# Editing a minibinder against MsrA

A cysteine in a surface loop, followed by a phenylalanine and a tryptophan, marks this site on peptide methionine sulfoxide reductase MsrA from a Chloroflexota bacterium. MsrA enzymes repair oxidized methionine. The binder is a helical protein of 92 residues that meets the target through its second and third helices. Every structure here, and every verdict on whether binding improves, worsens or holds, comes from computation rather than measurement.

Target sequence: MNSAINKLATFAAGCFWGAEESYRTLKGVFSTRVGYMGGRINNPTDHDLHHGGFAEVVEVTYDPAQISYEQLLDVFWHSHNPTISNPGGLERSAIFFHDAEQKAAIEKSKGIVQANFQKAIATEIEPATQFHLADEHHQQYLYKHGLATCEVK

Starting binder: MEKEELIKELRKFLKALRELPKDERDKRILKGIDEHYAEEVLKDPEAAREISSLFRNMIGRAEFENPKESEKIKELKKAFKRFVEALREYLQ

Predicted starting complex, target first:
């Protein structure tokens, strides 16, 4: 493990069980965690996490020498229907950027992939805020329950 | 709402979803969902919401990949709506 060179990327693509599985086994992805981000309540209770405007997210720790942020974005756009608007919803489409370079990459990739969709992309693009870790039983859920394919390229 | 009605609606929904082409990930997930899994997972409101969201993403992918199957997509969405309604009543 070499956390000194790793970066964070945070994506909301619906159910975080599925979103995590999209990243968990990619070469260059060091680890994944699922949780909540983007709500308006400080120090949220479990109830607040589900009713306070948070999005379900996967937090991806990755090695930029092995996988680019743009490659992680390609996975994001392919994992769900980003044209469905669900403002404030727990399962909404959103990307939480950790710096200006990520924000710029998101905007560029959105412009490129829009051609693949007949409807306007509704994905929210927001600065990352506090990540609230979900309970352990949510972590690697599809893998732990034998629902993952396991043979991801 | 009783467990039997929920499982009945789930089976109707899954039958409709299986009638459309899907990628290998979605096929694997659908193969793993059986009555026992449903009994353990769907009685927990948080897990039930996650499963419903997972299904919603599968429906979205199915619709995008099968644009000429408008009638099957319509029936799939109807079956999903009834499943969600049964789930809400079961968890009340």
């Amino acid at each position: 493990m070499n956390s000194a060179i790793n970066k964070l990327a945070t994506f909301a693509a619906g159910c975080f069980w599925g979103a995590e599985e999209s990243y968990r086994t990619l070469k260059g992805v060091f680890s994944t965690r699922v949780g909540y981000m983007g709500g308006r309540i400080n120090n949220p209770t479990d109830h607040d996490l589900h009713h306070g405007g948070f999005a379900e997210v996967v937090e991806v720790t990755y090695d930029p020498a092995q996988i680019s942020y743009e490659q992680l974005l390609d996975v994001f756009w392919h994992s769900h229907n980003p044209t469905i608007s669900n403002p404030g919803g727990l399962e909404r489409s959103a990307i939480f950027f950790h710096d200006a370079e990520q924000k710029a990459a998101i905007e560029k990739s959105k412009g490129i992939v829009q051609a693949n969709f007949q409807k306007a992309i509704a994905t929210e693009i927001e600065p990352a805020t506090q990540f609230h870790l979900a309970d352990e039983h949510h972590q690697q859920y599809l893998y732990k329950h034998g629902l993952a394919t396991c043979e991801v390229k | 709402m009783e467990k039997e009605e929920l499982i009945k609606e789930l089976r109707k929904f899954l039958k409709a979803l299986r009638e459309l082409p899907k990628d290998e990930r979605d096929k694997r997930i659908l193969k793993g969902i059986d009555e026992h899994y449903a009994e353990e997972v769907l009685k927990d409101p948080e897990a039930a919401r996650e499963i419903s969201s997972l299904f919603r993403n599968m429906i979205g992918r199915a619709e995008f990949e099968n644009p000429k199957e408008s009638e099957k997509i319509k029936e799939l969405k109807k079956a999903f709506k009834r499943f969600v309604e049964a789930l809400r009543e079961y968890l009340q």

Each mutant is built on, and compared with, the best design so far, called the current lead. Edits always refer to the binder.

## E50K and F64R

Q: What do E50K and F64R, both in helix 3, do to the starting design?

A: The pair is predicted to be strongly beneficial and becomes the current lead. The binder's Glu50 lies against the target's Cys15, Phe16 and Trp17, close to the like charge of target Glu56. Lysine keeps that packing and turns the repulsion into a salt bridge. At position 64, phenylalanine rests on target Phe117, whereas arginine hydrogen-bonds to the backbone of target His78. The charge reversal is an appealing explanation, but neither edit is tested alone.

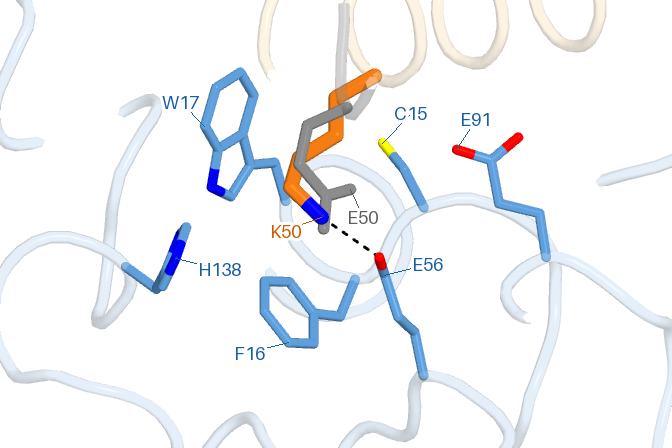
E50K, with the old side chain in gray, the new one in orange and target residues, including Cys15, Trp17 and Glu56, in blue. Only one of the repeated predictions is pictured each time, with dashes for its possible hydrogen bonds; the text goes by what most predictions agree on, which may be fewer bonds.

## R25Q

Q: How does R25Q, in helix 2, fare?

A: It is computed to be favorable and joins the current lead. Arginine's hydrogen bond to the backbone of target Ser22 gives way to glutamine packing against target Glu21. A shorter, neutral side chain may fit this helical surface more easily, though the contacts alone do not settle why.

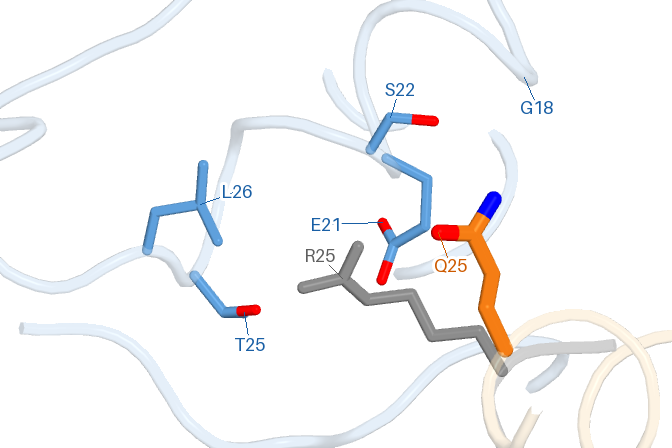
R25Q beside the target's Gly18, Glu21 and Ser22.

## A47L and R64Y

Q: What happens when helix 3 takes both A47L and R64Y?

A: This mutant is predicted to be strongly deleterious and is dropped. Leucine, like alanine, touches target Trp17. Tyrosine trades arginine's hydrogen bonds with the backbone of target His78 and His80 for packing on His78 and Phe117. The binder's His36 also loses hold of target Tyr141 and His145. Either edit could be responsible.

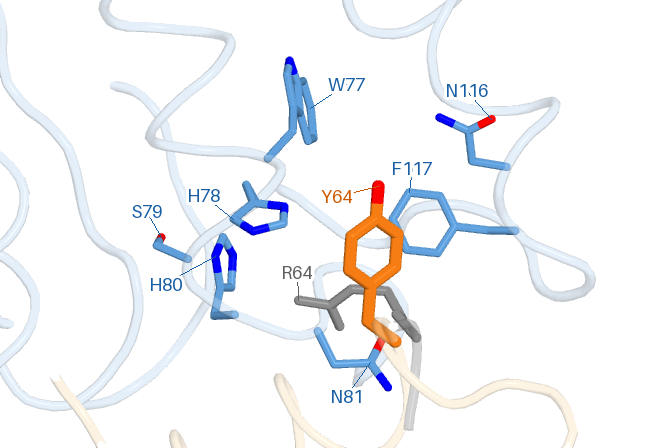
R64Y near the target's His78, His80 and Phe117.

## A47L

Q: What does A47L do by itself?

A: Alone, it is again computed to be highly unfavorable, so Ala47 stays. Leucine still meets target Trp17, but binder Ile51 loses that ring and binder Ile29 loses target Leu142. The extra bulk probably props the surfaces apart. Since this edit suffices for a large loss, the previous mutant says little about tyrosine at 64.

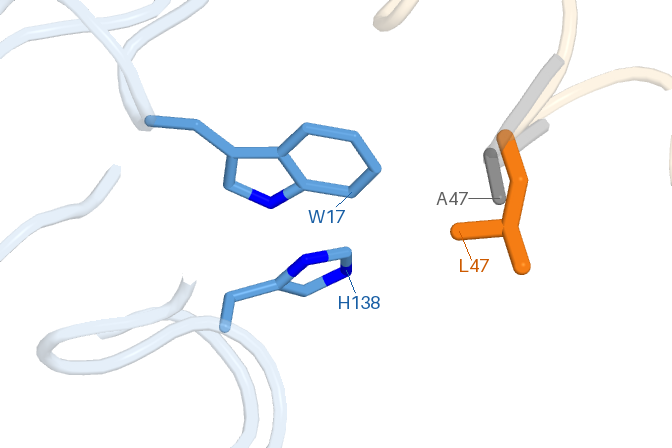
A47L with the target's Trp17 and His138.

## H36P and A38M

Q: How do H36P and A38M play out in helix 2?

A: Together they are predicted to be deleterious, and neither is kept. The binder's His36 hydrogen-bonds to target Tyr141 and packs against Tyr141, His145 and Leu147. Proline makes no stable contact, and it tends to disrupt helices. Position 38 has no lasting contact as alanine or methionine. Losing the histidine is the likelier cause, although the edits are not separated.

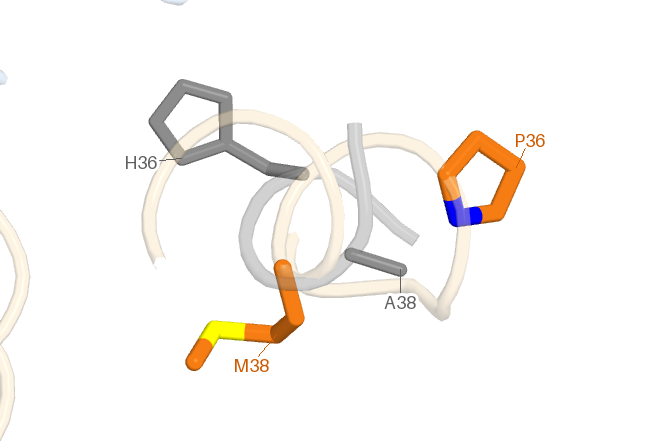
H36P and A38M, with the old binder laid onto the new pose and no target residue near enough to draw.

## S53T

Q: What is the effect of one added methyl group, S53T, in helix 3?

A: The edit is computed to be unfavorable, and serine remains. Ser53 hydrogen-bonds to target Glu91 and the backbone of target Cys15. Threonine keeps the Glu91 bond and packs against Gly14, Cys15 and Glu91, but gives up the backbone bond. Its branch may crowd a spot where the hydroxyl needs precise placement.

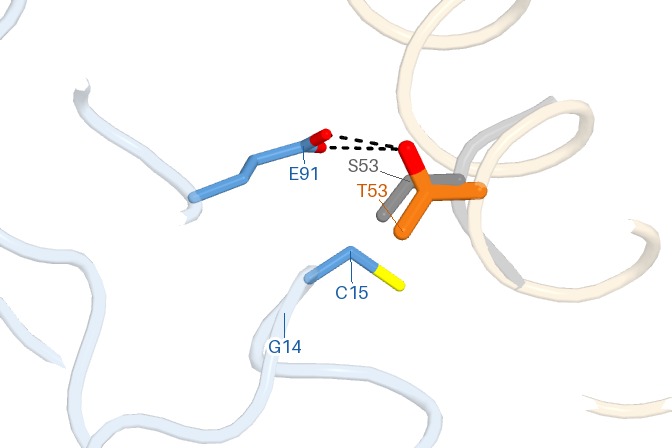
S53T next to the target's Gly14, Cys15 and Glu91.

## A47D

Q: What comes of placing an acid at position 47 with A47D?

A: The predicted effect is deleterious, so the current lead stands. Aspartate keeps alanine's contact with target Trp17 and adds a hydrogen bond to target His137, while binder His36 parts from target Tyr141. The new bond apparently cannot pay for pressing a larger, charged group against the tryptophan.

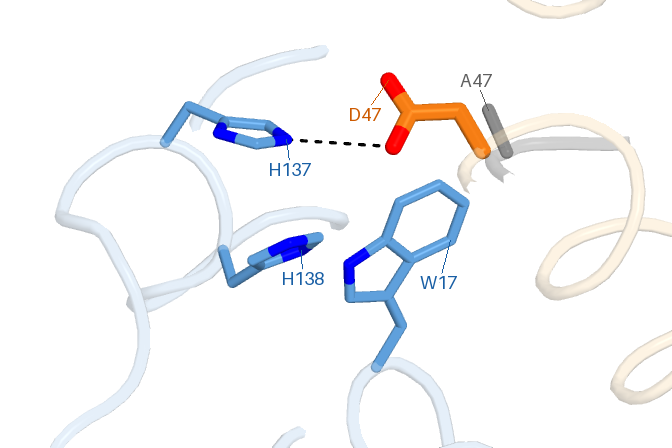
A47D among the target's Trp17, His137 and His138.

## H36F

Q: How does swapping one ring for another, H36F, turn out?

A: It is predicted to be neutral, and histidine is retained. Phenylalanine cannot hydrogen-bond to target Tyr141, yet it packs against the same Tyr141, His145 and Leu147. This suggests that a flat ring matters more here than the hydrogen bond.

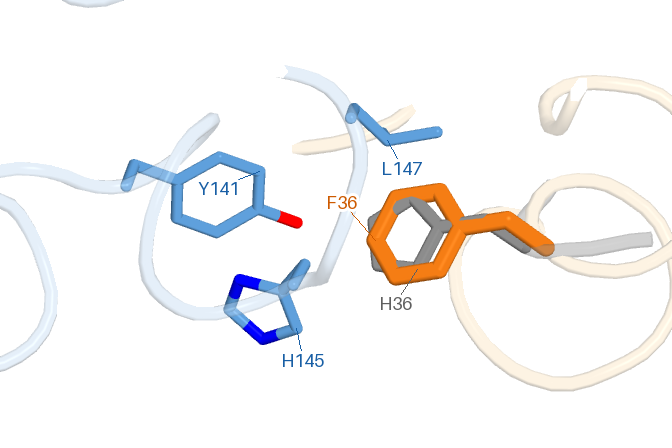
H36F with the target's Tyr141, His145 and Leu147.

## D26S

Q: What does D26S do in helix 2?

A: D26S is computed to be favorable and is carried into the current lead. Neither aspartate nor serine makes a lasting target contact, so the effect seems indirect. Next door, binder Gln25 gains hydrogen bonds to target Ser22 and the backbone of Gly18, and binder Arg64 gains one to the backbone of target Trp77. The helix may settle differently without the charge.

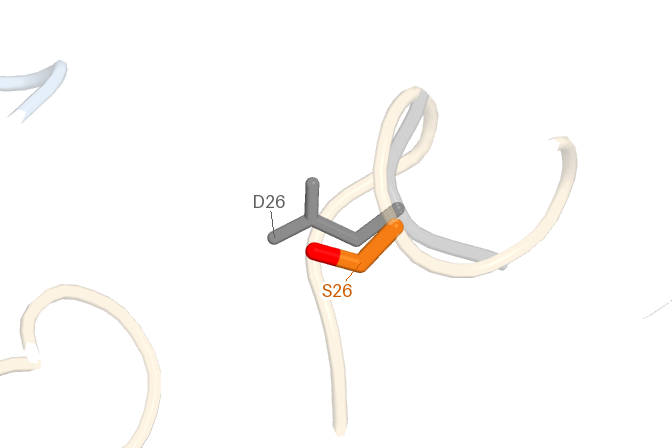
D26S, with no target residue close enough to draw.

## A47V and S53G

Q: What follows from combining A47V with S53G?

A: The combination is predicted to be deleterious and is set aside. Valine takes over alanine's contact with target Trp17. Glycine, lacking a hydroxyl, forfeits serine's hydrogen bonds and only grazes target Cys15 and Glu91. Both changes are plausible liabilities.

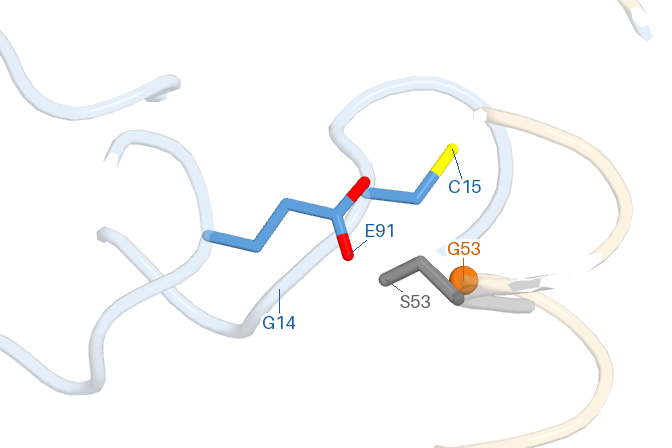
S53G beside the target's Gly14, Cys15 and Glu91.

## A47V

Q: And A47V with Ser53 left in place?

A: This too is computed to be unfavorable, so the cost of glycine in the previous mutant remains unclear. Valine touches target Trp17, but binder His36 loses target Tyr141 and His145. Leucine, aspartate and valine all trail alanine, which points to a shortage of room beside the tryptophan. Ala47 stays.

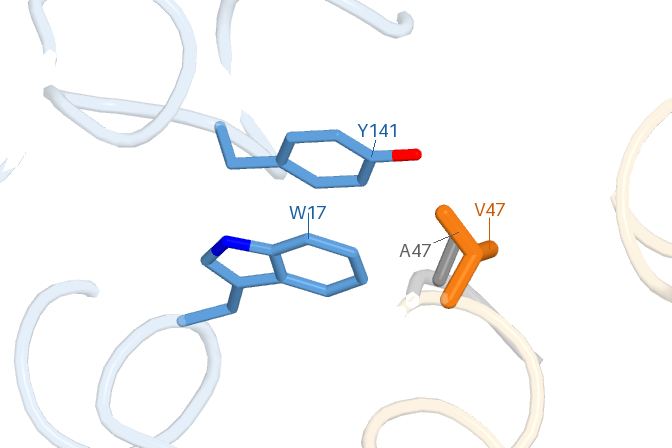
A47V near the target's Trp17 and Tyr141.

## E46D and I51K

Q: How does helix 3 respond to E46D and I51K?

A: A large deleterious effect is predicted, and both edits are discarded. The binder's Glu46 hydrogen-bonds to target His50, which the shorter aspartate hardly reaches. Lysine still lies against target Trp17, but brings a charge where isoleucine offered a purely hydrophobic surface. Either could hurt, and their shares are unknown.

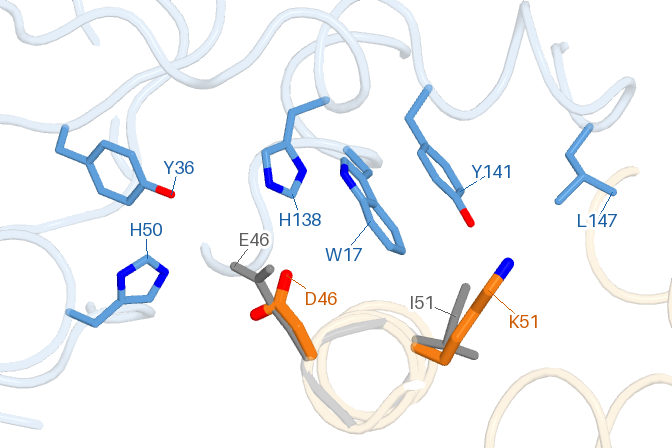
I51K and E46D with target residues including Trp17, His50 and His138.

## S53N and L54D

Q: What about the adjacent edits S53N and L54D?

A: The pair is computed to be highly unfavorable and is not adopted. In the current lead, Ser53 bonds to target Cys15 and Glu91, and Leu54 packs against target Leu142. The mutant cannot be placed reliably, so its contacts are unknown. Asparagine may be too large, and aspartate is chemically a poor partner for leucine.

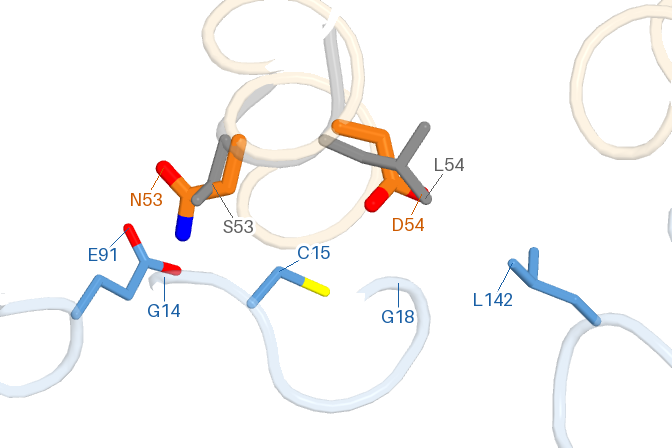
S53N and L54D, laid onto the earlier design's pose, near the target's Cys15, Glu91 and Leu142.

## H36Q

Q: How does glutamine compare with histidine in H36Q?

A: H36Q is predicted to be deleterious, leaving His36 in place. Glutamine keeps none of histidine's contacts with target Tyr141, His145 and Leu147, although binder Tyr37 picks up a hydrogen bond to Tyr141. Alongside the phenylalanine and proline mutants, this supports a preference for an aromatic ring.

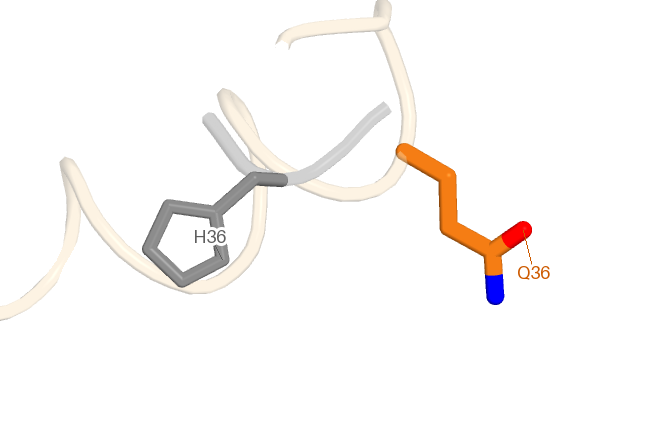
H36Q, with the old binder laid onto the new pose and no target residue within drawing range.

## G32L and N57S

Q: What results from G32L in helix 2 plus N57S in helix 3?

A: This mutant is computed to be strongly unfavorable, and the current lead is unchanged. The binder's Gly32 just brushes target Leu147, while Asn57 hydrogen-bonds to the backbone of target Ala13 and packs against His80. No trustworthy pose emerges for the mutant. Leucine might collide with the target, or serine might fall short, but neither idea is tested alone.

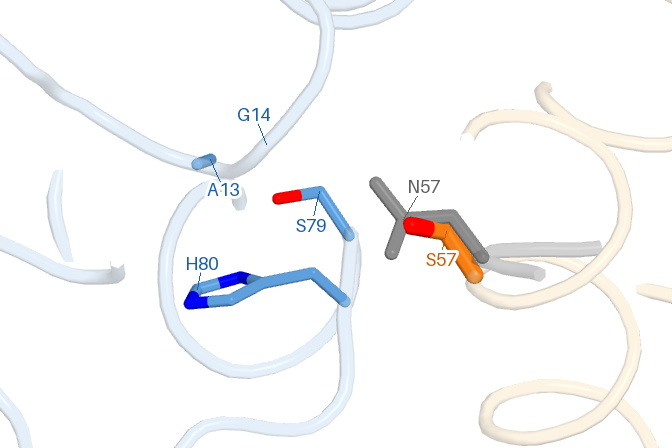
N57S near the target's Ala13, Ser79 and His80.

## What this target wants

The best design carries R25Q, D26S, E50K and F64R. Its interface is modelled with confidence, and it is predicted to be a large improvement on the start.

Final binder: MEKEELIKELRKFLKALRELPKDEQSKRILKGIDEHYAEEVLKDPEAARKISSLFRNMIGRAERENPKESEKIKELKKAFKRFVEALREYLQ

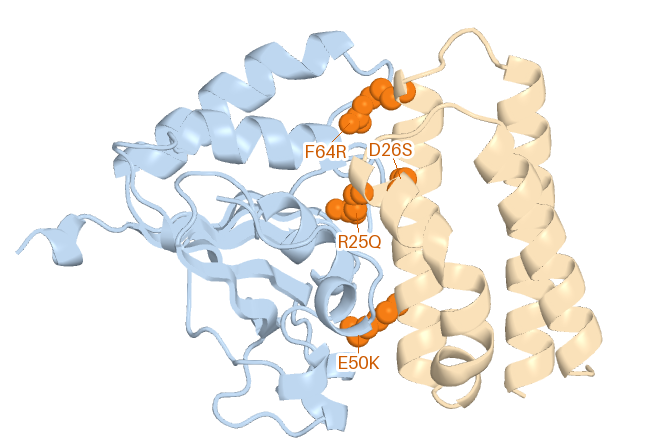
The final complex, with the target in pale blue, the binder in pale orange and the side chains that differ from the start as orange spheres.

Along binder helix 3, the predictions favor a small Ala47 and a hydrophobic Ile51 against target Trp17, with Lys50 lying across Cys15, Phe16 and Trp17 and pairing with target Glu56. The binder's Ser53, Asn57, Arg61 and Arg64 hydrogen-bond to the target backbone, Glu46 reaches target His50, and Leu54 covers target Leu142. Of these, only positions 47 and 53 are tested by single edits.

Along helix 2, they favor glutamine at 25 beside target Glu21 and Ser22, serine over aspartate at 26, and an aromatic ring at 36 against target Tyr141, His145 and Leu147.

They disfavor enlarging positions 47 or 53 and removing the ring at 36. On the weaker evidence of paired edits, they also argue against an acid near target Glu56 and against charges at binder positions 51 and 54.